The target is a bacterial CN hydrolase domain-containing protein, with this sequence: MPLNTIWLFWPVCSKCTPSTRPGAGFVDPKLWENRKNDPTSLRIEFDGMKGRQWLMKWLPARAYDNAVYAVFSNPIGMDDDQLKNGCSMIIDPFGDILAECRNLGDDVVSSVLVPDKLTKAGGYRYIRARRPELYRDILCKEHIPNQKISWL

The starting design is a 92-residue minibinder: GAFIFAFEAEGVTIAQVAKTEDDSPAIFRKAMKLFAREAKKFLKENGLDLKDAKFYVADSEDISRDGKDDDPATVASRKKIIEEFIRLIEKL

Backbone model:
Amino acid sequence: MPLNTIWLFWPVCSKCTPSTRPGAGFVDPKLWENRKNDPTSLRIEFDGMKGRQWLMKWLPARAYDNAVYAVFSNPIGMDDDQLKNGCSMIIDPFGDILAECRNLGDDVVSSVLVPDKLTKAGGYRYIRARRPELYRDILCKEHIPNQKISWL
Amino acid sequence: GAFIFAFEAEGVTIAQVAKTEDDSPAIFRKAMKLFAREAKKFLKENGLDLKDAKFYVADSEDISRDGKDDDPATVASRKKIIEEFIRLIEKL
């Protein structure tokens, strides 16, 4: 199976802070420090809108829309002053989660990625039906990618 | 950090992801041992030889370079990791 059919996926802002994104909001570092005594409170935050729920809004869809396996790797714990939520996972071309890291600490998961799913997923046909020439006027338009958007 | 191991044989891939609390070499080696065990099981169950397989490793630093040419130190490090993986397979 060619490696270009497996996407290595890191979120662009794996160090998200509450001030920049709704789905990646601030999680109190004390929840991480107290994780052995109160793992439930930490899991609620990591599984909520600041973590897993945010990932579920887009990550499986990337695999589905492009008919690829998505291999998502994300750290867990404190990175400087930001708390990372983990949720490393492997997603198939149907957008289904094959394996997911669920520990509130170090974790490892594995899955077998078979080529047969690549051609049976709906995205296989979607990619081949694309009409990129229809979007040329918009996609080829010059823009300033580093300009800060004040309403965000 | 975060890292990905992949093992490919006969067009089938085994992928592993790991998340870690820190950048400890001990955690990396633990994950590699688990991956080697799974790869050996896969080879045995499918009647495949290790020589017919390919091993890949990546971390968040490699992805941030957009797949551009890696420096010699990075290449050498990956070769040592692959050699360690092969030794683990043969020992298990």

The site centers on a target strand running from Asp107 to Leu113, with which the binder's second strand pairs through backbone hydrogen bonds. The binder's first strand lies against target Val71 and Ser73, and the loop after its second strand reaches target Trp32 and Arg35. All structures and binding effects here are computed predictions, not measurements.

## Design 1: I4L, A18L, I63T

Binder Ile4 packs against target Val71 and Ser73, Ala18 hydrogen-bonds through its backbone to target Ser73, and Ile63 makes no steady contact. With I4L, A18L and I63T, predicted target engagement falls below that of the starting design, which remains the current lead. Leu4 now meets target Leu8 and Val71, and Leu18 meets target Val108. Losing both Ser73 contacts may matter, but no mutation can be singled out.

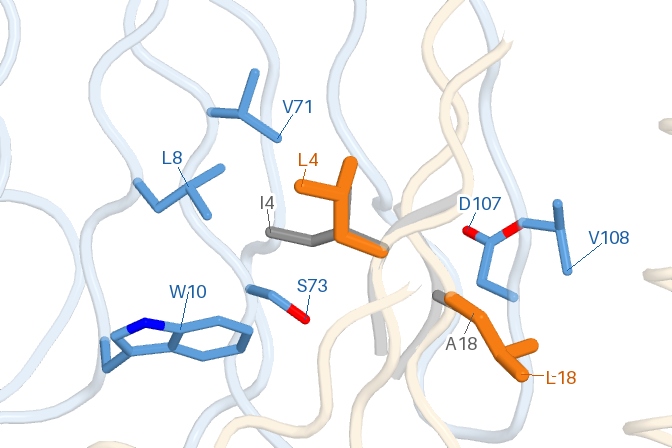
A18L and I4L near target Leu8, Val71, Ser73 and Val108, with old side chains gray, new ones orange and target residues blue. In every panel, a dashed line is a polar contact in that particular model; the text follows the consensus of the predictions, so the two can differ.

## Design 2: E21L

Binder Glu21, in the loop, rests on target Trp32 and Gly105 and forms a salt bridge with Arg35, though it also lies near the like-charged Asp106. Carrying E21L, the modelled complex appears less stable than the current lead. Leucine keeps the packing but cannot pair with Arg35, suggesting that the salt bridge outweighs any repulsion.

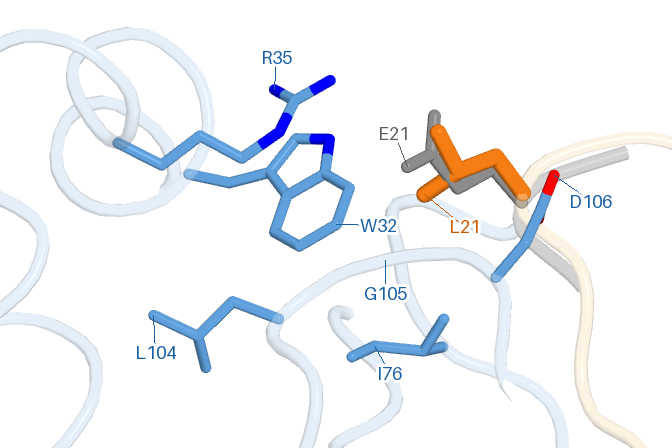
E21L with target Trp32, Arg35, Gly105 and Asp106.

## Design 3: E8I, V17F, K19W

Binder Glu8 grazes target Met1 and Pro2. On the second strand, Val17 nestles against target Val71, Ser88, Met89 and Ile90, while Lys19 hydrogen-bonds to the backbone of target Cys101 and Asn103. Together, E8I, V17F and K19W are predicted to compromise binding severely. No reliable bound arrangement emerges, perhaps because the aromatic rings crowd closely fitted positions.

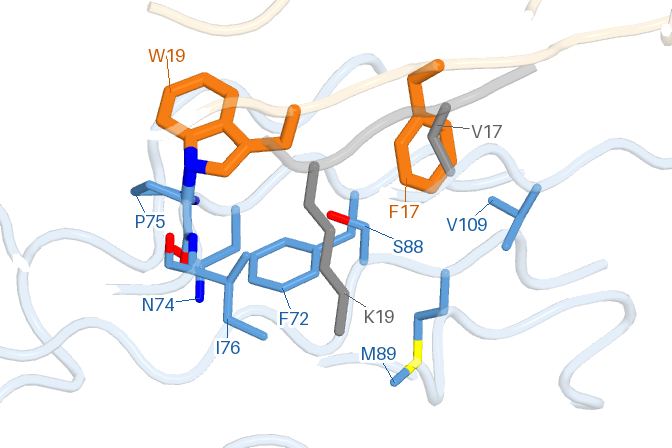
K19W and V17F with target Pro75, Ile76, Ser88 and Met89.

## Design 4: I14F

Binder Ile14, on the second strand, only brushes target Ser111 and Val112. The I14F mutation leaves predicted affinity about the same and is not kept. The ring packs against target Ser110, Ser111 and Val112, but losses elsewhere, including the hydrogen bond from binder Lys19 to target Cys101, may offset this.

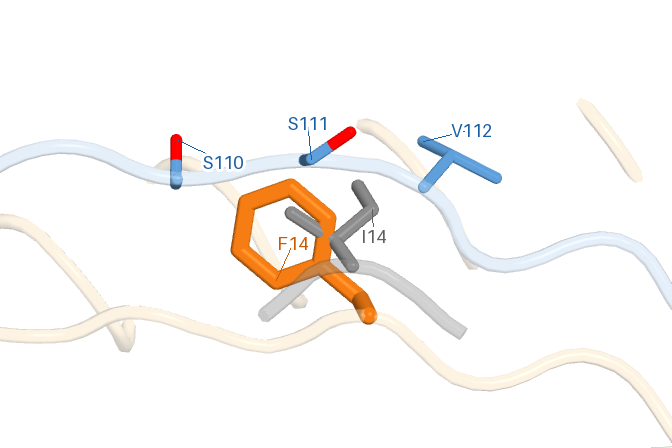
I14F beside target Ser110, Ser111 and Val112.

## Design 5: E8D

E8D shortens binder Glu8, a first-strand residue in glancing contact with target Met1 and Pro2. Predicted engagement is comparable to that of the current lead, which stays. Asp8 makes no steady contact, so the original touch probably contributes little.

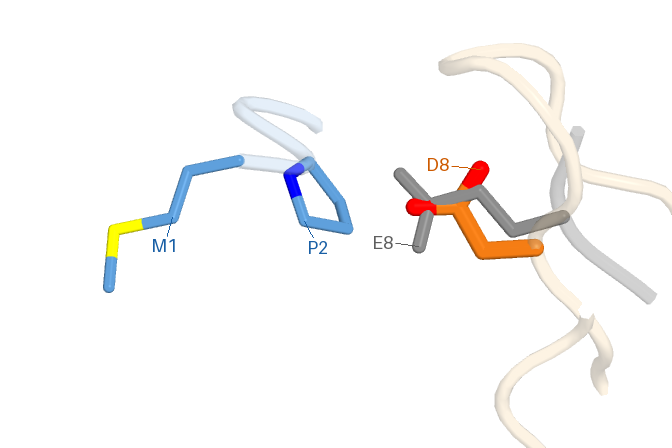
E8D near target Met1 and Pro2.

## Design 6: A15R, A18Y, E38H

Binder Ala15 pairs its backbone with target Ser111 and packs against Leu113. Binder Ala18 hydrogen-bonds to target Ser73, and Glu38, in the first helix, to target Ser110. With A15R, A18Y and E38H, the predicted complex is far less stable, and the binder has no dependable placement. Large side chains replacing the alanines could obstruct strand pairing, although their effects cannot be separated from that of E38H.

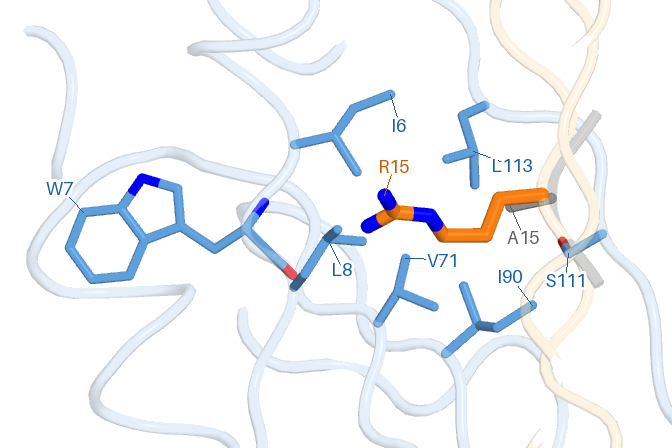
A15R, laid onto the earlier design's pose, among target Ile6, Val71, Ile90 and Leu113.

## Design 7: F3L, E8K, A15V

Binder Phe3 makes a backbone hydrogen bond to target Ser73, Glu8 skims the target's N-terminus, and Ala15 pairs with target Ser111. In the model, F3L, E8K and A15V greatly weaken binding. The binder docks differently, with Val15 on target Val108, Lys8 on target Met1 and Leu3 without its hydrogen bond. Branching at position 15 is one possible cause.

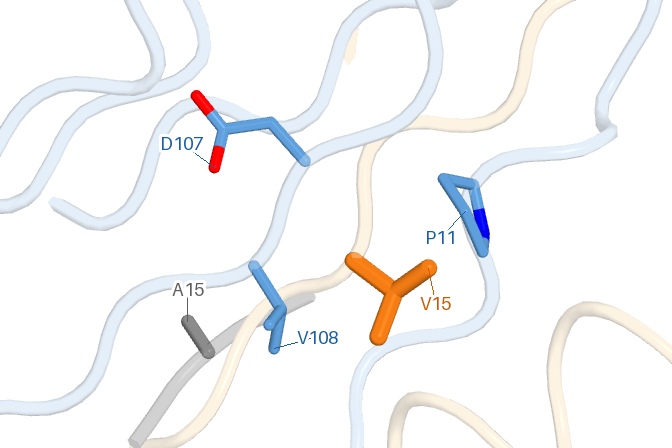
A15V, with the old binder laid onto the new pose, near target Asp107 and Val108.

## Design 8: F3I, A15Y, D59V

Binder Phe3 and Ala15 hydrogen-bond to target Ser73 and Ser111, respectively, while Asp59, on the third strand, has no steady contact. The F3I, A15Y and D59V mutations lower predicted affinity. Both hydrogen bonds disappear, and Tyr15 lies on target Ser110. A new salt bridge between binder Arg65 and target Asp80 apparently cannot make up for the disturbed pairing.

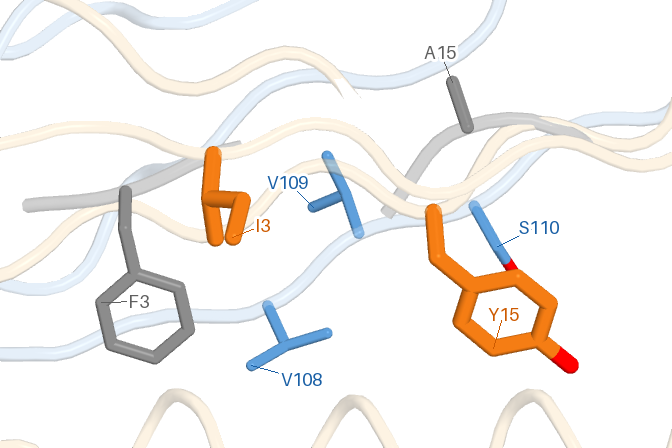
A15Y and F3I, with the old binder laid onto the new pose, and target Val108, Val109 and Ser110.

## Design 9: A15E

A15E alone replaces the binder methyl group that rests on target Leu113. Computed engagement drops relative to the current lead. Glu15 keeps the backbone pairing but reaches target Ile6 and Val71 as well as Leu113. Burying a charge among these hydrophobic residues is probably costly, and the earlier uncharged replacements hint that size matters too.

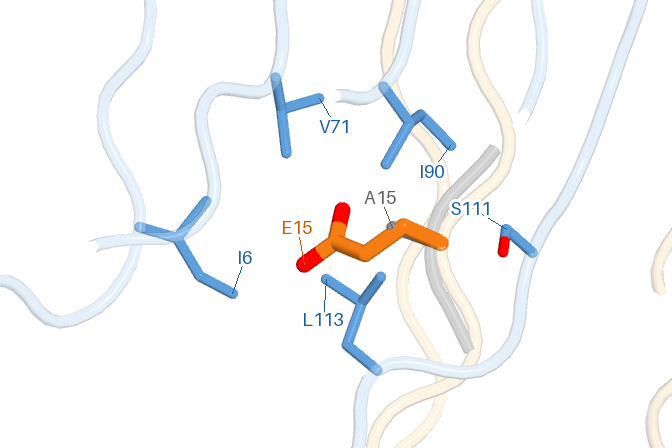
A15E among target Ile6, Val71, Ile90 and Leu113.

## Design 10: A15M, A18K, D59F

Binder Ala15 and Ala18 hydrogen-bond to target Ser111 and Ser73, respectively, and Asp59 has no lasting contact. Carrying A15M, A18K and D59F, the complex is expected to be less stable. The binder sits differently, with Met15 on target Asp106 and Val108, and Lys18 near the like-charged target Arg35. The original strand alignment may not accommodate the longer side chains.

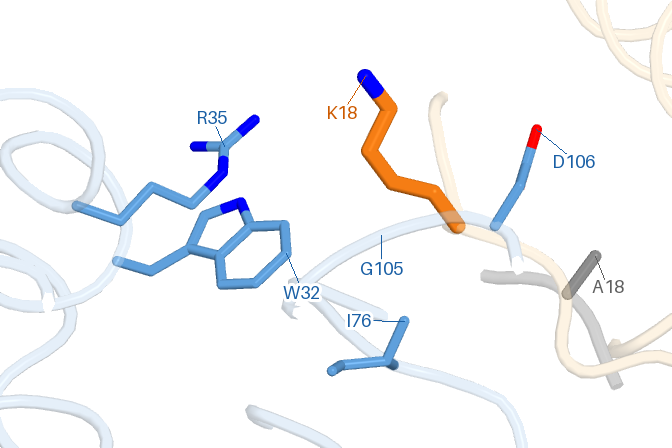
A18K, with the old binder laid onto the new pose, near target Trp32, Arg35 and Asp106.

## Design 11: K19R, T20V, E21D

Binder Lys19 hydrogen-bonds to the backbone of target Cys101 and Asn103, Thr20 rests on target Asp106, and Glu21 pairs with target Arg35. K19R, T20V and E21D are predicted to compromise binding. Arg19 bonds to target Asn103 and Gly105, Val20 scarcely meets Asp106, and Asp21 loses both Trp32 and the salt bridge. Aspartate may be too short, though the other mutations could contribute.

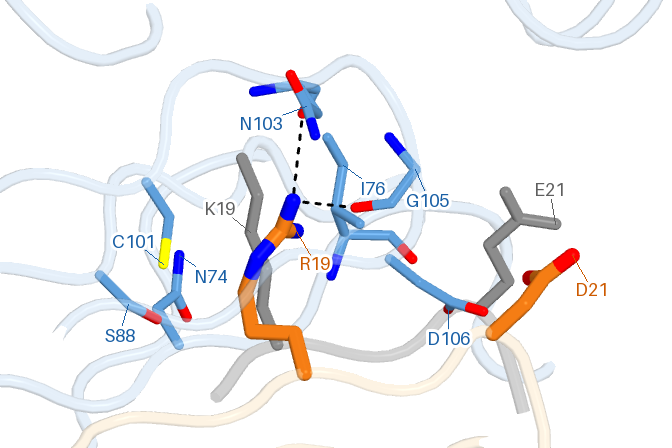
K19R and E21D with target Ile76, Cys101, Asn103, Gly105 and Asp106.

## Design 12: I14L

Binder Ile14 lightly touches target Ser111 and Val112. The I14L mutation boosts predicted affinity, and this design becomes the current lead. Leu14 touches the same residues just as lightly, so the contacts do not explain the gain.

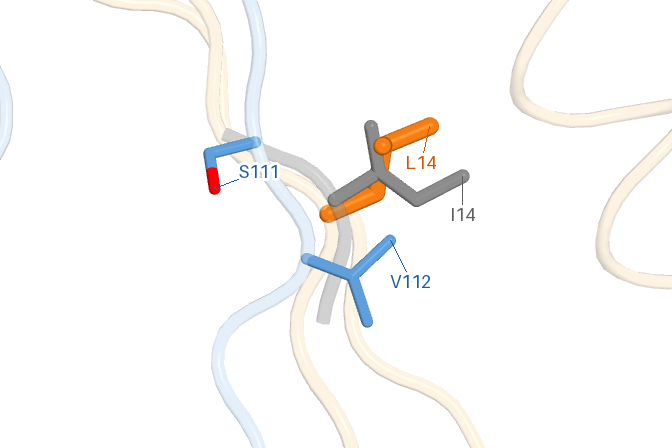
I14L beside target Ser111 and Val112.

## Design 13: A2R

Binder Ala2, just before the first strand, lies against target Ser73, Asn74 and Pro75. With A2R, modelled engagement is reduced relative to the current lead. Arg2 keeps these neighbors, while binder Thr20 loses target Asp106. The cause is unclear, but the long, charged side chain gains no partner.

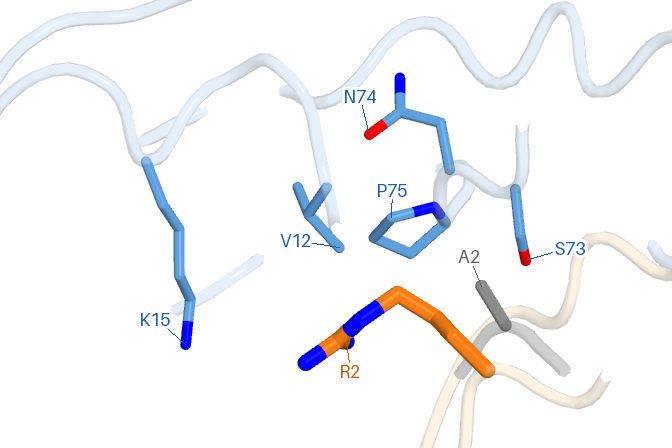
A2R with target Lys15, Ser73, Asn74 and Pro75.

## Design 14: A15P

Binder Ala15 sits within the paired strand, bonded to target Ser111 and packed against Leu113. Carrying A15P, the computed complex appears far less stable than the current lead. Pro15 retains a backbone bond to Ser111, but the binder shifts, and its Gln16 and Glu38 lose their hydrogen bonds to target Ser110. Proline's rigid ring and missing amide hydrogen probably distort the pairing.

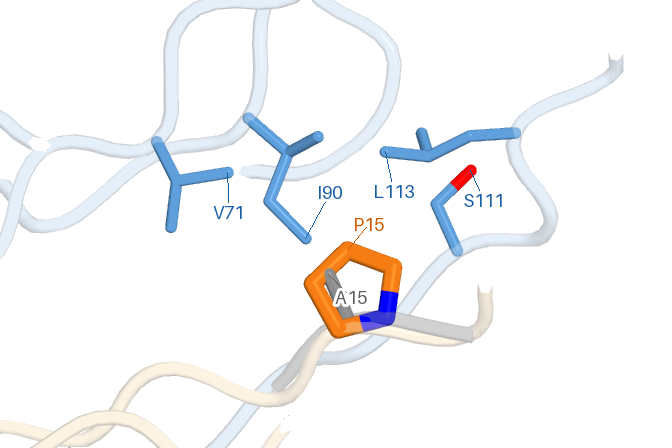
A15P with target Val71, Ile90, Ser111 and Leu113.

## Design 15: G1N

Gly1, the binder's first residue, grazes target Pro75. G1N is predicted to weaken binding relative to the current lead. Asn1 makes the same faint contact, leaving the decline unexplained.

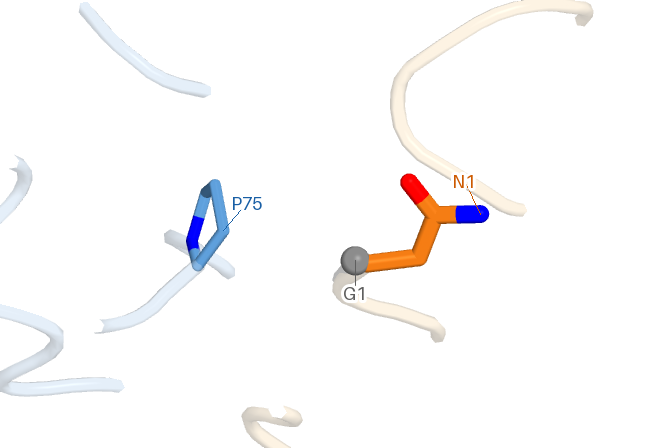
G1N near target Pro75.

## Design 16: K19Q

Binder Lys19 lies among target Ile76, Gly86, Cys101 and Asp107, hydrogen-bonding to the backbone of Cys101 and Asn103. The K19Q mutation raises predicted affinity and joins I14L in the current lead. Gln19 keeps the packing and now bonds to the backbone of target Cys87, Ser88 and Gly105, and to the Ser88 side chain. A neutral amide, able both to donate and to accept hydrogen bonds, probably suits this pocket better than a charge.

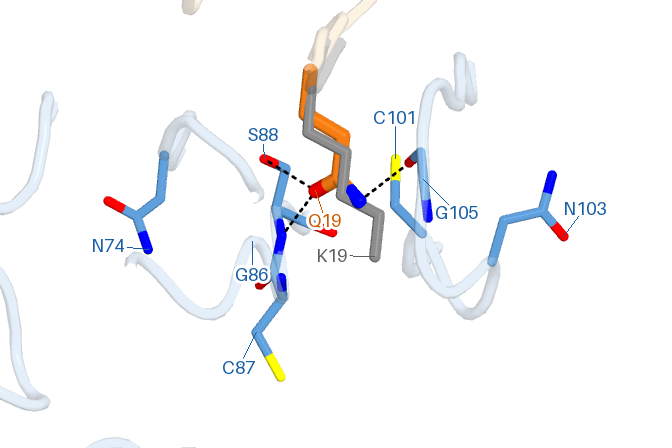
K19Q among target Gly86, Cys87, Ser88, Cys101 and Gly105.

## Design 17: V12K, V17A, I27F

Binder Val12 brushes target Val112 and Leu113, and Val17 packs against target Ser73, Ser88, Met89 and Ile90. Ile27, in the first helix, has no steady contact in the current lead. With V12K, V17A and I27F, predicted engagement improves, and all are kept. Lys12 remains peripheral, Ala17 retains target Ser88 and Met89, and Phe27 packs on target Asp106 and Val108. Binder Thr20 gains hydrogen bonds to target Ile76 and Asp106. A smaller residue 17 may let the strand settle while the ring adds packing, but neither is tested alone.

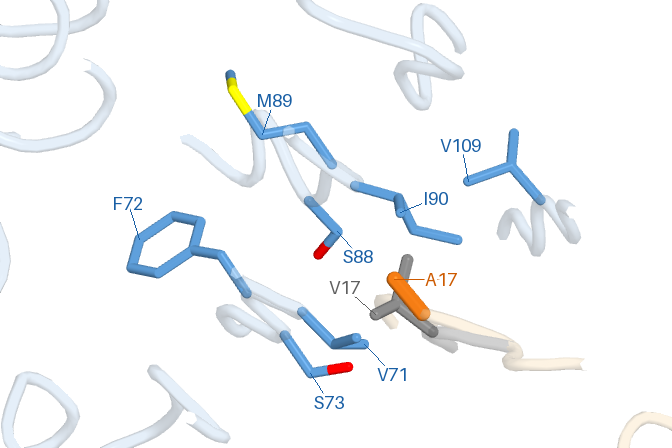
V17A with target Ser73, Ser88, Met89, Ile90 and Val109.

## What the target favors

The best design carries V12K, I14L, V17A, K19Q and I27F, and is predicted to bind far better than the starting design: GAFIFAFEAEGKTLAQAAQTEDDSPAFFRKAMKLFAREAKKFLKENGLDLKDAKFYVADSEDISRDGKDDDPATVASRKKIIEEFIRLIEKL

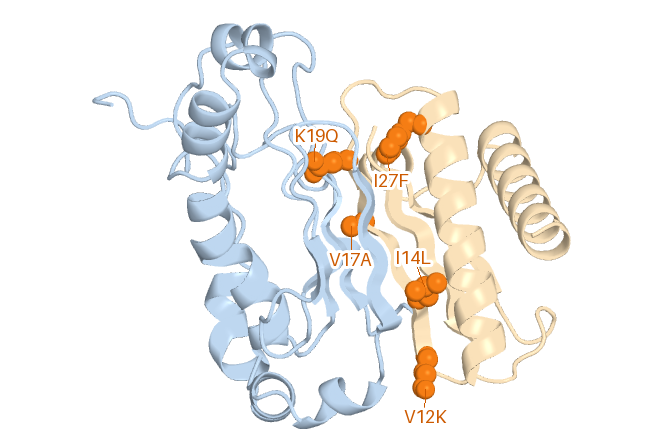
The whole final complex, with the target pale blue, the binder pale orange and side chains that differ from the start as orange spheres.

The predictions favor an undisturbed strand pairing, with binder positions 13, 15, 17 and 19 bonded to target Leu113, Ser111, Val109 and Asp107, respectively. Alanine suits binder position 15, where every design with a replacement fares worse. Small residues also appear suitable at 17 and 18, and an aromatic ring at 27, although that evidence comes from combined mutations.

Among the binder's polar contacts, the models prefer glutamine at 19, which bonds to the surrounding target backbone, and glutamate at 21, which reaches target Arg35. They also prefer leucine at 14 and the original Gly1 and Ala2, for less clear reasons. The changes to avoid are bulk at positions 15, 17 and 18, charge or proline at 15, and loss of the salt bridge at 21.